# Substitutions in a nanobody against YcnJ

The target is the copper transport protein YcnJ from Comamonadaceae.

Target sequence: MASCLVAVLALAGTSAAWAHAALVKSEPARRATLSKPPPQVRLWFNERLEPAYATISVIRDGAGPVATSKAQVDKDDPKLLVLPLPVLVPGAYTVKYRVLSVDGHTVDYGYTFSVESGGAGK

Starting nanobody, numbered sequentially rather than by an antibody scheme: QVQLQESGGGLVQAGGSLRLSCKASGISVSRYLGTWYRQAPGKERELVALIQLSGDTFTVDSVKGRFTISRDNVQNTVYLEMNNLKPEDTAVYYCNAQISGTVDDYWGQGTQVTVSS

Predicted starting complex, target first:
């Protein structure tokens, strides 16, 4: 008798979705105008992040890069990338982020926010 | 110059369907990350769905299985097909285009979706 067809396909646990990493939410939000400087940038993605390849940079428009520590993936939420910020002065800021998608594609986008002057009413 | 124009919003009863359109000019829909956001009164604007340059899509859990994002390169339009609508889906819906390797993004002016019970 021919051997039983024990075709146990190991498809359980294999994700069929080869999604690229994509930004779901940010704080500061895209094009936000903030009355107070934000203490950090937080970026939530649709998938887990590879910490070694995940970066955020912040640039003050017209002035250059903001000095920061390295962005880190949150220890309790592997989809959350966090960059602590120094106290930002009023101005326009650009956030650039780069992450490596599971399929090896680099995802490289950005957005802007601004910090308003908090003091002088006119 | 790049412009986005939403259409297809309106009033619909719970359980109904709508299709939103985001027609682009000045750029091909195949060359940007296409997104839909929504903002209900008193709430933050939130992502609903996106379609990547590759054509891969993502929808947030609250609308998964009910909303579908797609694009049509001939019409140069990104769509949001919304089925089984619920009162909590009531919001202004905005399309957005994000361009890889730049900080440029573009927004439409929004289209109102109202779901009555």
């Amino acid at each position: 008798m021919a051997s039983c067809l024990v075709a146990v396909l190991a498809l359980a646990g294999t994700s069929a979705a080869w999604a690229h990493a994509a930004l779901v939410k940010s704080e500061p939000a895209r094009r936000a105008t903030l009355s107070k400087p934000p203490p950090q940038v937080r970026l939530w993605f649709n998938e887990r992040l590879e910490p070694a390849y995940a970066t955020i940079s912040v640039i003050r428009d017209g002035a250059g890069p903001v000095a920061t520590s390295k962005a880190q993936v949150d220890k309790d939420d592997p989809k959350l990338l966090v960059l602590p910020l120094p106290v930002l002065v009023p101005g326009a800021y650009t956030v650039k982020y780069r992450v490596l998608s599971v399929d090896g594609h680099t995802v490289d986008y950005g957005y802007t926010f601004s910090v308003e002057s908090g003091g002088a009413g006119k | 110059q790049v412009q986005l124009q939403e259409s297809g919003g309106g009033l619909v009863q719970a359980g109904g369907s709508l299709r939103l359109s985001c027609k682009a000019s000045g750029i091909s829909v195949s060359r940007y990350l296409g997104t839909w956001y929504r903002q209900a009164p008193g709430k933050e604007r939130e992502l609903v769905a996106l379609i990547q340059l590759s054509g891969d899509t993502f929808t947030v859990d609250s609308v998964k299985g009910r909303f579908t994002i797609s694009r049509d390169n001939v019409q140069n339009t990104v769509y949001l097909e919304m089925n089984n609508l619920k009162p909590e889906d009531t919001a202004v819906y905005y399309c957005n285009a994000q361009i890889s390797g730049t900080v440029d993004d573009y927004w439409g002016q929004g289209t109102q979706v109202t779901v009555s019970s």

Every structure and every effect on binding described here comes from computation, not experiment.

## Ser54 to Asp

Q: What is the predicted effect of Ser54 to Asp on binding?

A: Positive. In the binder's CDR2, Ser54 only grazes the target's His20. Asp rests against this loop histidine and hydrogen-bonds to it, which probably outweighs the loss of binder Gln52's bond to the His20 backbone. This mutant becomes the incumbent, the design to beat.

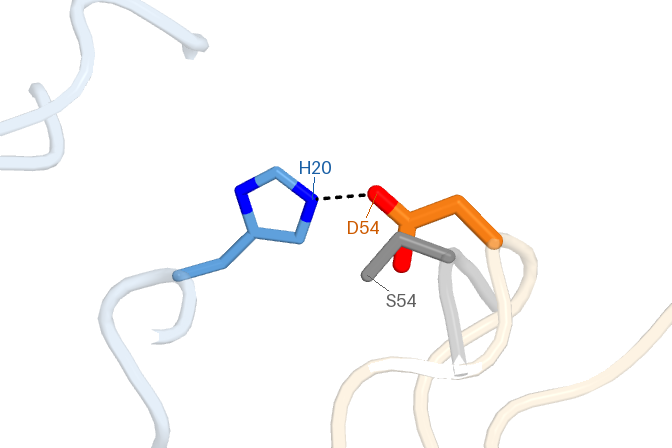
Ser54 to Asp beside His20, with the old side chain gray, the new one orange and target residues blue. Here and below, any dashes link polar atoms that lie close in one sampled model; the text goes by what most predictions agree on, which may be fewer bonds.

## Asp105 to Thr

Q: Might the Asp105 to Thr mutant be expected to bind more poorly?

A: Yes, far poorer binding is expected. Asp105, in CDR3, forms salt bridges with the target's Arg30 and Arg31, and its backbone hydrogen-bonds to Arg31. Neutral Thr cannot supply that charge, which may be why no reliable complex emerges. Asp stays.

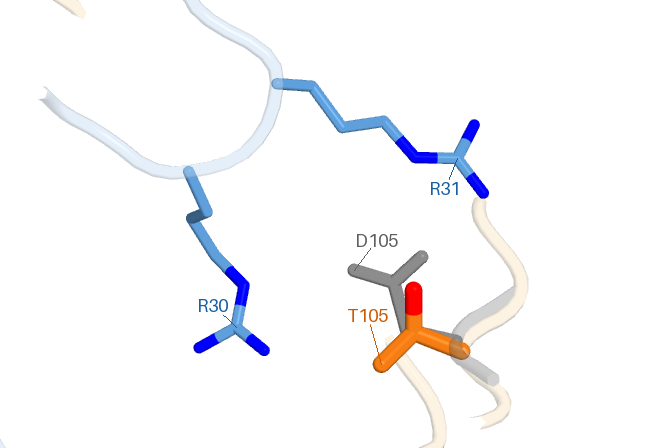
Asp105 to Thr, overlaid on the earlier pose, near target Arg30 and Arg31.

## Leu33 to Met and Asp56 to Thr

Q: Is the mutant with Leu33 to Met and Asp56 to Thr predicted to bind less well than the incumbent?

A: No, it should bind better. In CDR1, Met33 lies against the target's Tyr109, as Leu did. In CDR2, Asp56 leans on His20 but sits near the target's own Asp103; Thr removes that like charge and lightly brushes Trp18, Ala19 and His20. Binder Gln52 also regains its bond to the His20 backbone. Relief of repulsion is plausible, though neither substitution is tested alone. Both carry forward.

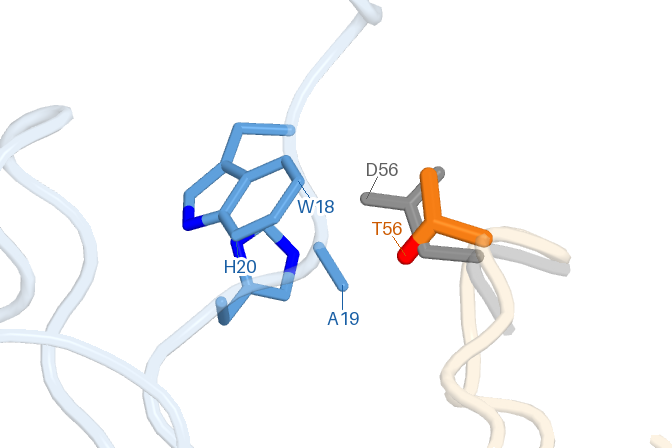
Asp56 to Thr beside target Trp18, Ala19 and His20.

## Ser100 to Ile

Q: Does Ser100 to Ile leave predicted binding better or worse than the incumbent's?

A: Worse. Ser100, in CDR3, touches the target's Tyr109 and hydrogen-bonds to the backbone of Asp108. Ile keeps the tyrosine contact but has no hydroxyl, and the missing bond is a likely cost. Ser is retained.

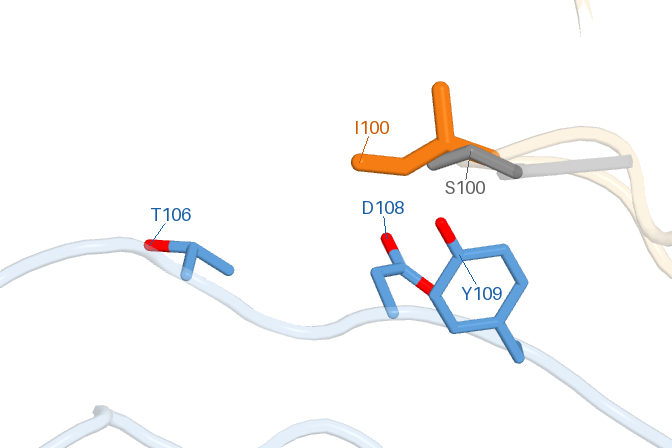
Ser100 to Ile near target Asp108 and Tyr109.

## Ile99 to Leu and Ser100 to Asp

Q: How do Ile99 to Leu and Ser100 to Asp together affect modelled binding?

A: Very negatively. CDR3 position 99 hardly reaches the target's Tyr109 with either side chain. Asp100 loses Ser's bond to Asp108 and most of its contact with Tyr109, and binder Gly101's backbone bond to Asp108 goes too. A carboxylate may be unwelcome so near the target's aspartate, but the two effects cannot be separated. Neither substitution is kept.

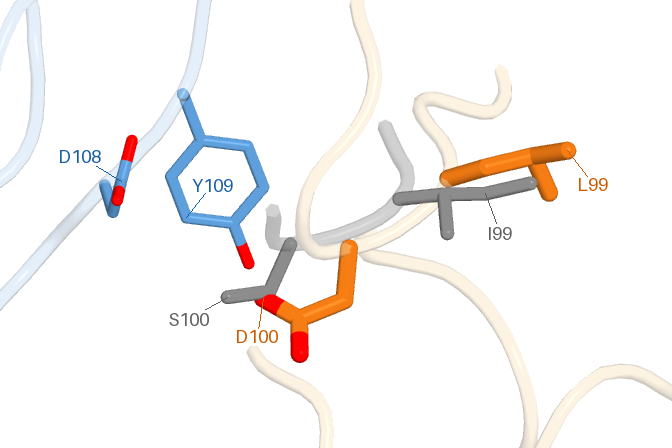
Ile99 to Leu and Ser100 to Asp near target Asp108 and Tyr109.

## Gln52 to Glu

Q: Should we expect poorer binding from Gln52 to Glu?

A: No; binding should be similar. In CDR2, Glu still rests on the target's His20 but trades Gln's bond to that backbone for one to Tyr109. Elsewhere, binder Tyr37 meets Arg30, Thr56 hydrogen-bonds to His20 and Phe58 reaches Ala22. Gains and losses apparently balance, and the incumbent stands.

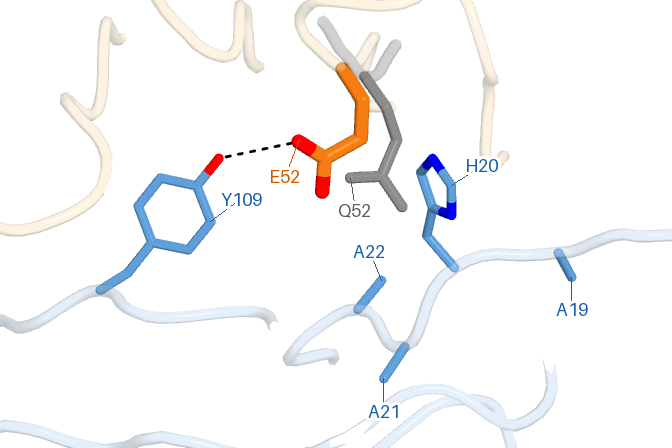
Gln52 to Glu among target Ala19 through Ala22 and Tyr109.

## Leu50 to Met and Thr102 to Ser

Q: With Leu50 to Met and Thr102 to Ser, does the modelled nanobody bind less well than the incumbent?

A: Yes, much less well. Met50, in CDR2, covers the target's Ala22 as Leu did. In CDR3, Thr102 makes a backbone-to-backbone hydrogen bond with Gly110, on a target strand, whereas Ser scarcely meets it. Thr's branched side chain may favor the extended shape this pairing needs, though Met could share the blame. Both are dropped.

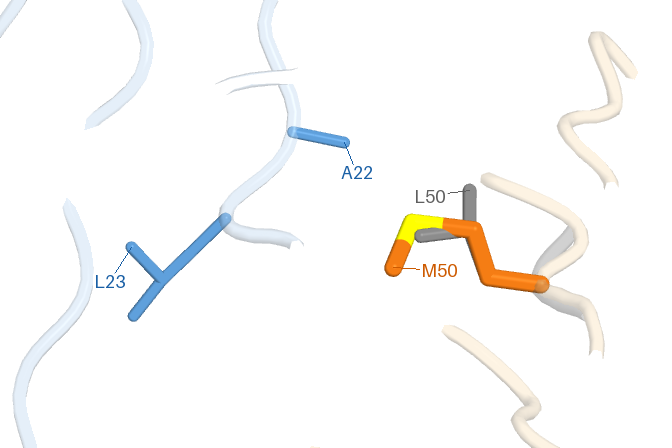
Leu50 to Met beside target Ala22 and Leu23.

## Met33 to Ile and Asp105 to Tyr

Q: Is binding predicted to be better or worse with Met33 to Ile and Asp105 to Tyr?

A: Far worse. The incumbent has Met33 against the target's Tyr109 and Asp105 paired with Arg30 and Arg31; the mutant cannot be placed with confidence. Losing the charge could suffice, as Thr105 suggests, so Ile33's effect remains unknown. Neither survives.

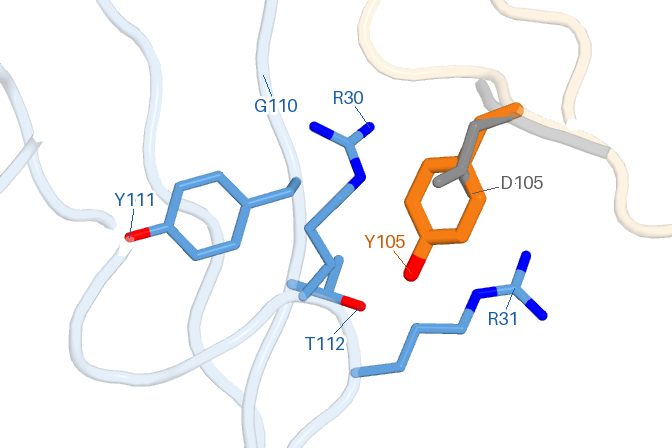
Asp105 to Tyr, overlaid on the earlier pose, near target Arg30, Arg31 and Tyr111.

## Phe58 to Asn

Q: What is the computed effect of Phe58 to Asn on binding?

A: Strongly negative. The CDR2 ring of Phe58 lies across the target's Val24 and Asn46. Small, polar Asn only skims Ala19, His20, Ala22 and Asn46, and binder Gln52 loses its bond to the His20 backbone. This patch seems to need a broad side chain, so Phe remains.

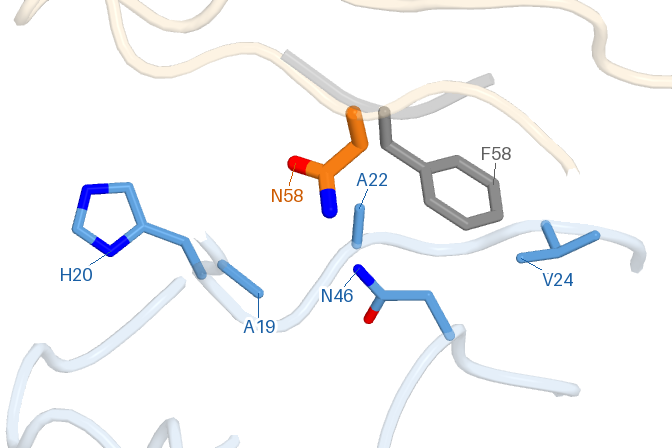
Phe58 to Asn near target His20, Ala22, Val24 and Asn46.

## Gln52 to Thr

Q: Might Gln52 to Thr be expected to weaken binding?

A: Yes, severely, in the model. Gln52 touches the target's His20 and bonds to its backbone, but Thr yields no dependable pose. Since Glu is tolerated without that bond, side-chain reach or shape probably matters more here. Gln is kept.

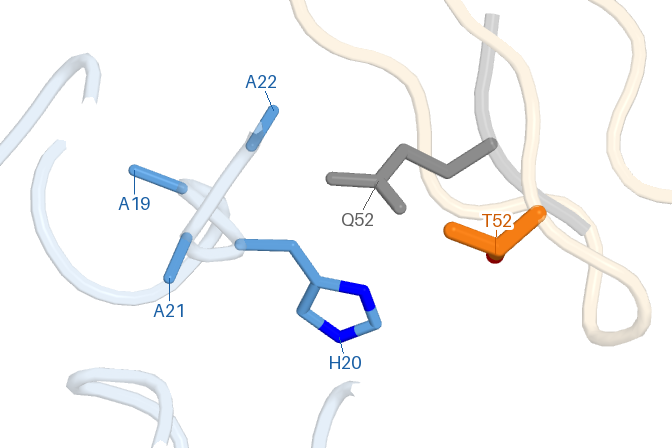
Gln52 to Thr beside target Ala19 through Ala22.

## Val103 to Ala

Q: Is the Val103 to Ala mutant predicted to bind less well than the incumbent?

A: No, it should bind far better. Val103, in CDR3, presses on the target's Thr94, Lys96 and Gly110, while Ala settles against Gly110 and Tyr111. Binder Gly101 gains a backbone hydrogen bond to Lys96, and framework Trp107 now reaches Arg30. The smaller side chain may let CDR3 seat more closely against the strands. This is the new incumbent.

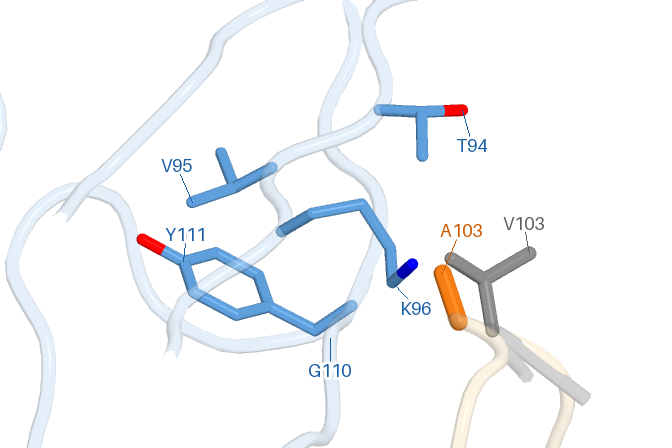
Val103 to Ala among target Thr94, Lys96, Gly110 and Tyr111.

## Thr56 to Asn

Q: Does Thr56 to Asn leave the nanobody a better or worse binder in the model?

A: Neither; predicted binding is about equal. Thr56 now rests on the target's Trp18 and Ala19, whereas Asn bonds to the Trp18 backbone and touches His20. Either neutral, polar residue appears to suit this loop, and Thr stays.

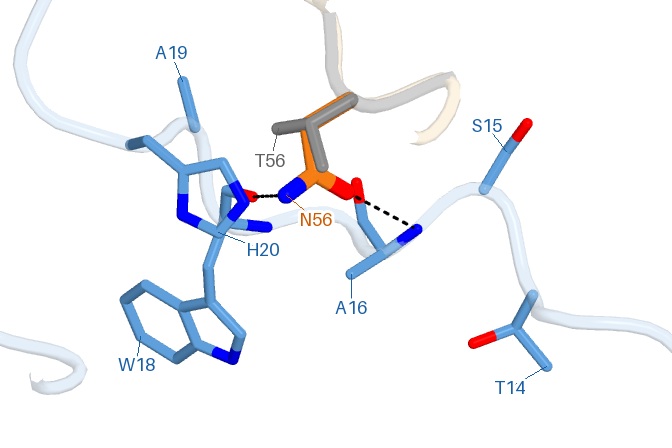
Thr56 to Asn near target Trp18, Ala19 and His20.

## Phe58 to Tyr and Gln98 to Ala

Q: What is the predicted effect of Phe58 to Tyr with Gln98 to Ala?

A: Negative. Tyr58 preserves the ring contacts with the target's Val24 and Asn46. In CDR3, Gln98 hydrogen-bonds to Arg30 and touches both it and Tyr109, while Ala keeps only Tyr109. Losing the arginine is the likelier cause, although Tyr58 is not tested separately. Both are set aside.

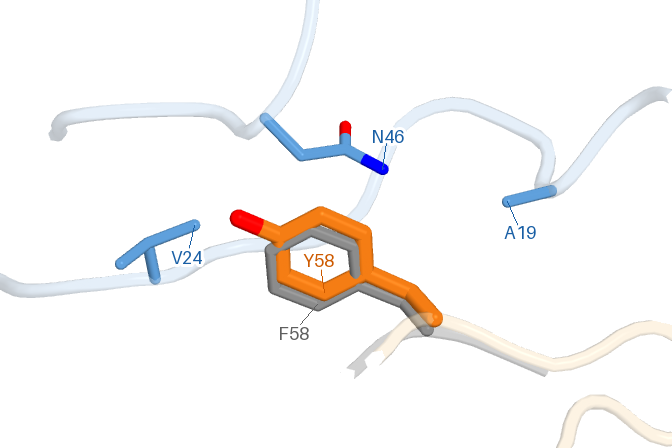
Phe58 to Tyr beside target Ala19, Val24 and Asn46.

## Asp54 to Asn and Ala103 to Asp

Q: Would we expect poorer binding from Asp54 to Asn with Ala103 to Asp?

A: Yes, much poorer binding is predicted. Asn54 keeps the hydrogen bond and contact with the target's His20. The binder's Asp103 leaves Gly110 and Tyr111 to touch and bond to Thr94. Binder Ser100 gains a bond to the Asp108 backbone, but Trp107 loses Arg30. A larger, charged residue at 103 may unseat CDR3, though Asn54 could contribute. The incumbent holds.

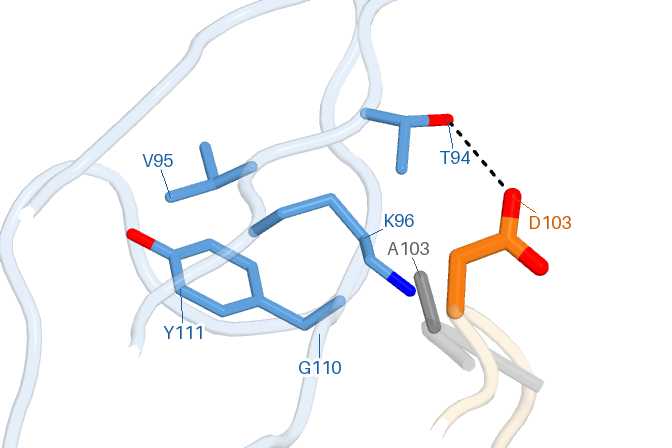
Ala103 to Asp among target Thr94, Lys96, Gly110 and Tyr111.

## Thr102 to Ile

Q: Is predicted binding weaker than the incumbent's with Thr102 to Ile?

A: Yes, it is weaker. Ile loses Thr's backbone pairing with the target's Gly110, and binder Thr56 slips off Ala19. New contacts from binder Tyr37 to Arg30, Ser100 to Asp108 and Asp104 to Arg31 evidently fail to compensate. Ile is branched too, and Ser has a hydroxyl, so the pairing may need both features. Thr remains.

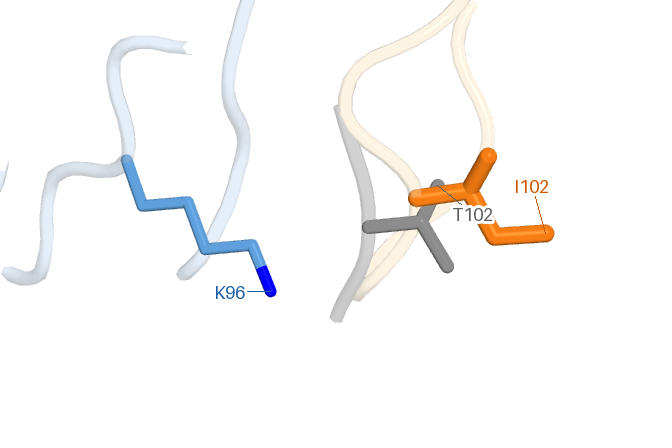
Thr102 to Ile near target Lys96.

## Asp105 to Trp

Q: Should Asp105 to Trp make modelled binding better or worse?

A: Far worse. Asp's salt bridges to the target's Arg30 and Arg31 give way to no trustworthy complex. Aromatic rings can stack on arginine, but Trp, like Tyr and Thr, lacks the negative charge this site seems to require. Asp is retained.

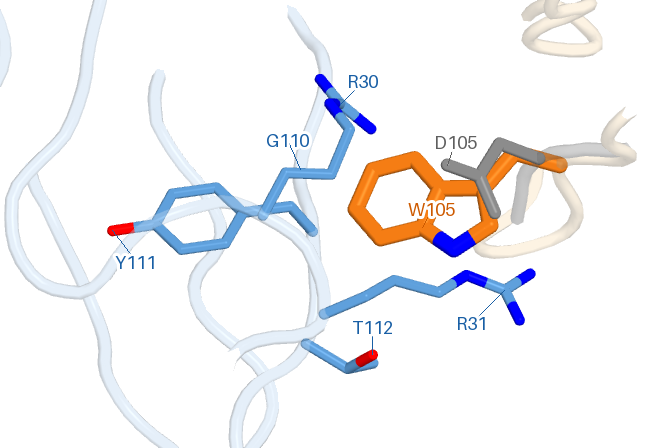
Asp105 to Trp, overlaid on the earlier pose, near target Arg30, Arg31 and Tyr111.

## Gln98 to Lys and Ala103 to Gly

Q: What effect on binding is predicted for Gln98 to Lys with Ala103 to Gly?

A: A strongly negative one, and the mutant's position on the target is uncertain. Lys puts a positive charge where Gln bonded to the target's Arg30. Gly removes the methyl group that met Gly110 and Tyr111, and may loosen CDR3. Either could be responsible, and neither is adopted.

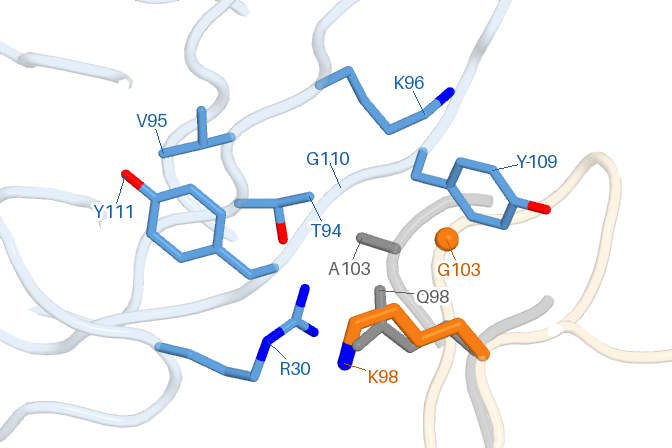
Gln98 to Lys and Ala103 to Gly, overlaid on the earlier pose, near target Arg30, Gly110 and Tyr111.

## Met33 to Trp

Q: Might the Met33 to Trp mutant be expected to bind more poorly?

A: Yes, far poorer binding is expected, with no convincing pose. Met33, like Leu before it, fits against the target's Tyr109. Trp's rigid double ring is probably too bulky for that space. Met stays.

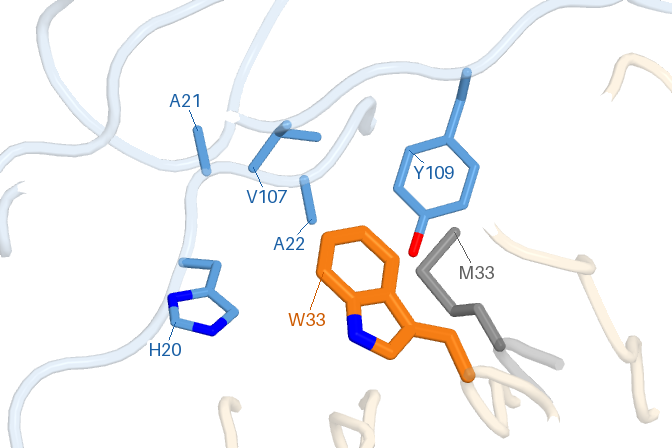
Met33 to Trp near target His20, Ala22 and Tyr109.

## What this target wants from a binder

The best design carries Leu33 to Met, Ser54 to Asp, Asp56 to Thr and Val103 to Ala. Its interface is modelled with confidence, and it is predicted to bind far better than the starting nanobody.

Final sequence: QVQLQESGGGLVQAGGSLRLSCKASGISVSRYMGTWYRQAPGKERELVALIQLDGTTFTVDSVKGRFTISRDNVQNTVYLEMNNLKPEDTAVYYCNAQISGTADDYWGQGTQVTVSS

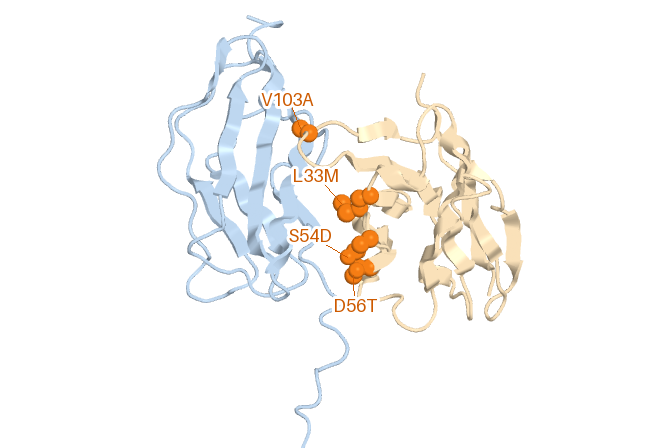
The final complex, with the target pale blue, the binder pale orange and side chains that differ from the start as orange spheres.

At the target's Arg30 and Arg31, the predictions favor a negative charge from binder Asp105 and a neutral hydrogen-bonding partner in Gln98, with framework Tyr37 and Trp107 alongside. Along the strand from Asp108 to Tyr111, they favor backbone pairing through binder Gly101 and Thr102, a small Ser100, a compact Ala103 and a moderately sized hydrophobe such as Met33.

Around the target's His20, they favor Gln or Glu at binder position 52, a hydrogen-bonding residue such as Asp at 54, and neutral Thr or Asn at 56. Binder Leu47, Leu50 and the ring of Phe58 cover the target's Ala22 and Val24.

The predictions argue against removing the charge at 105, shortening 52 or 58, putting Trp at 33, and replacing Ser100 or Thr102 with Ile. Less certainly, since these come only in paired substitutions, they also discourage Lys or Ala at 98, Asp at 100, and Asp or Gly at 103.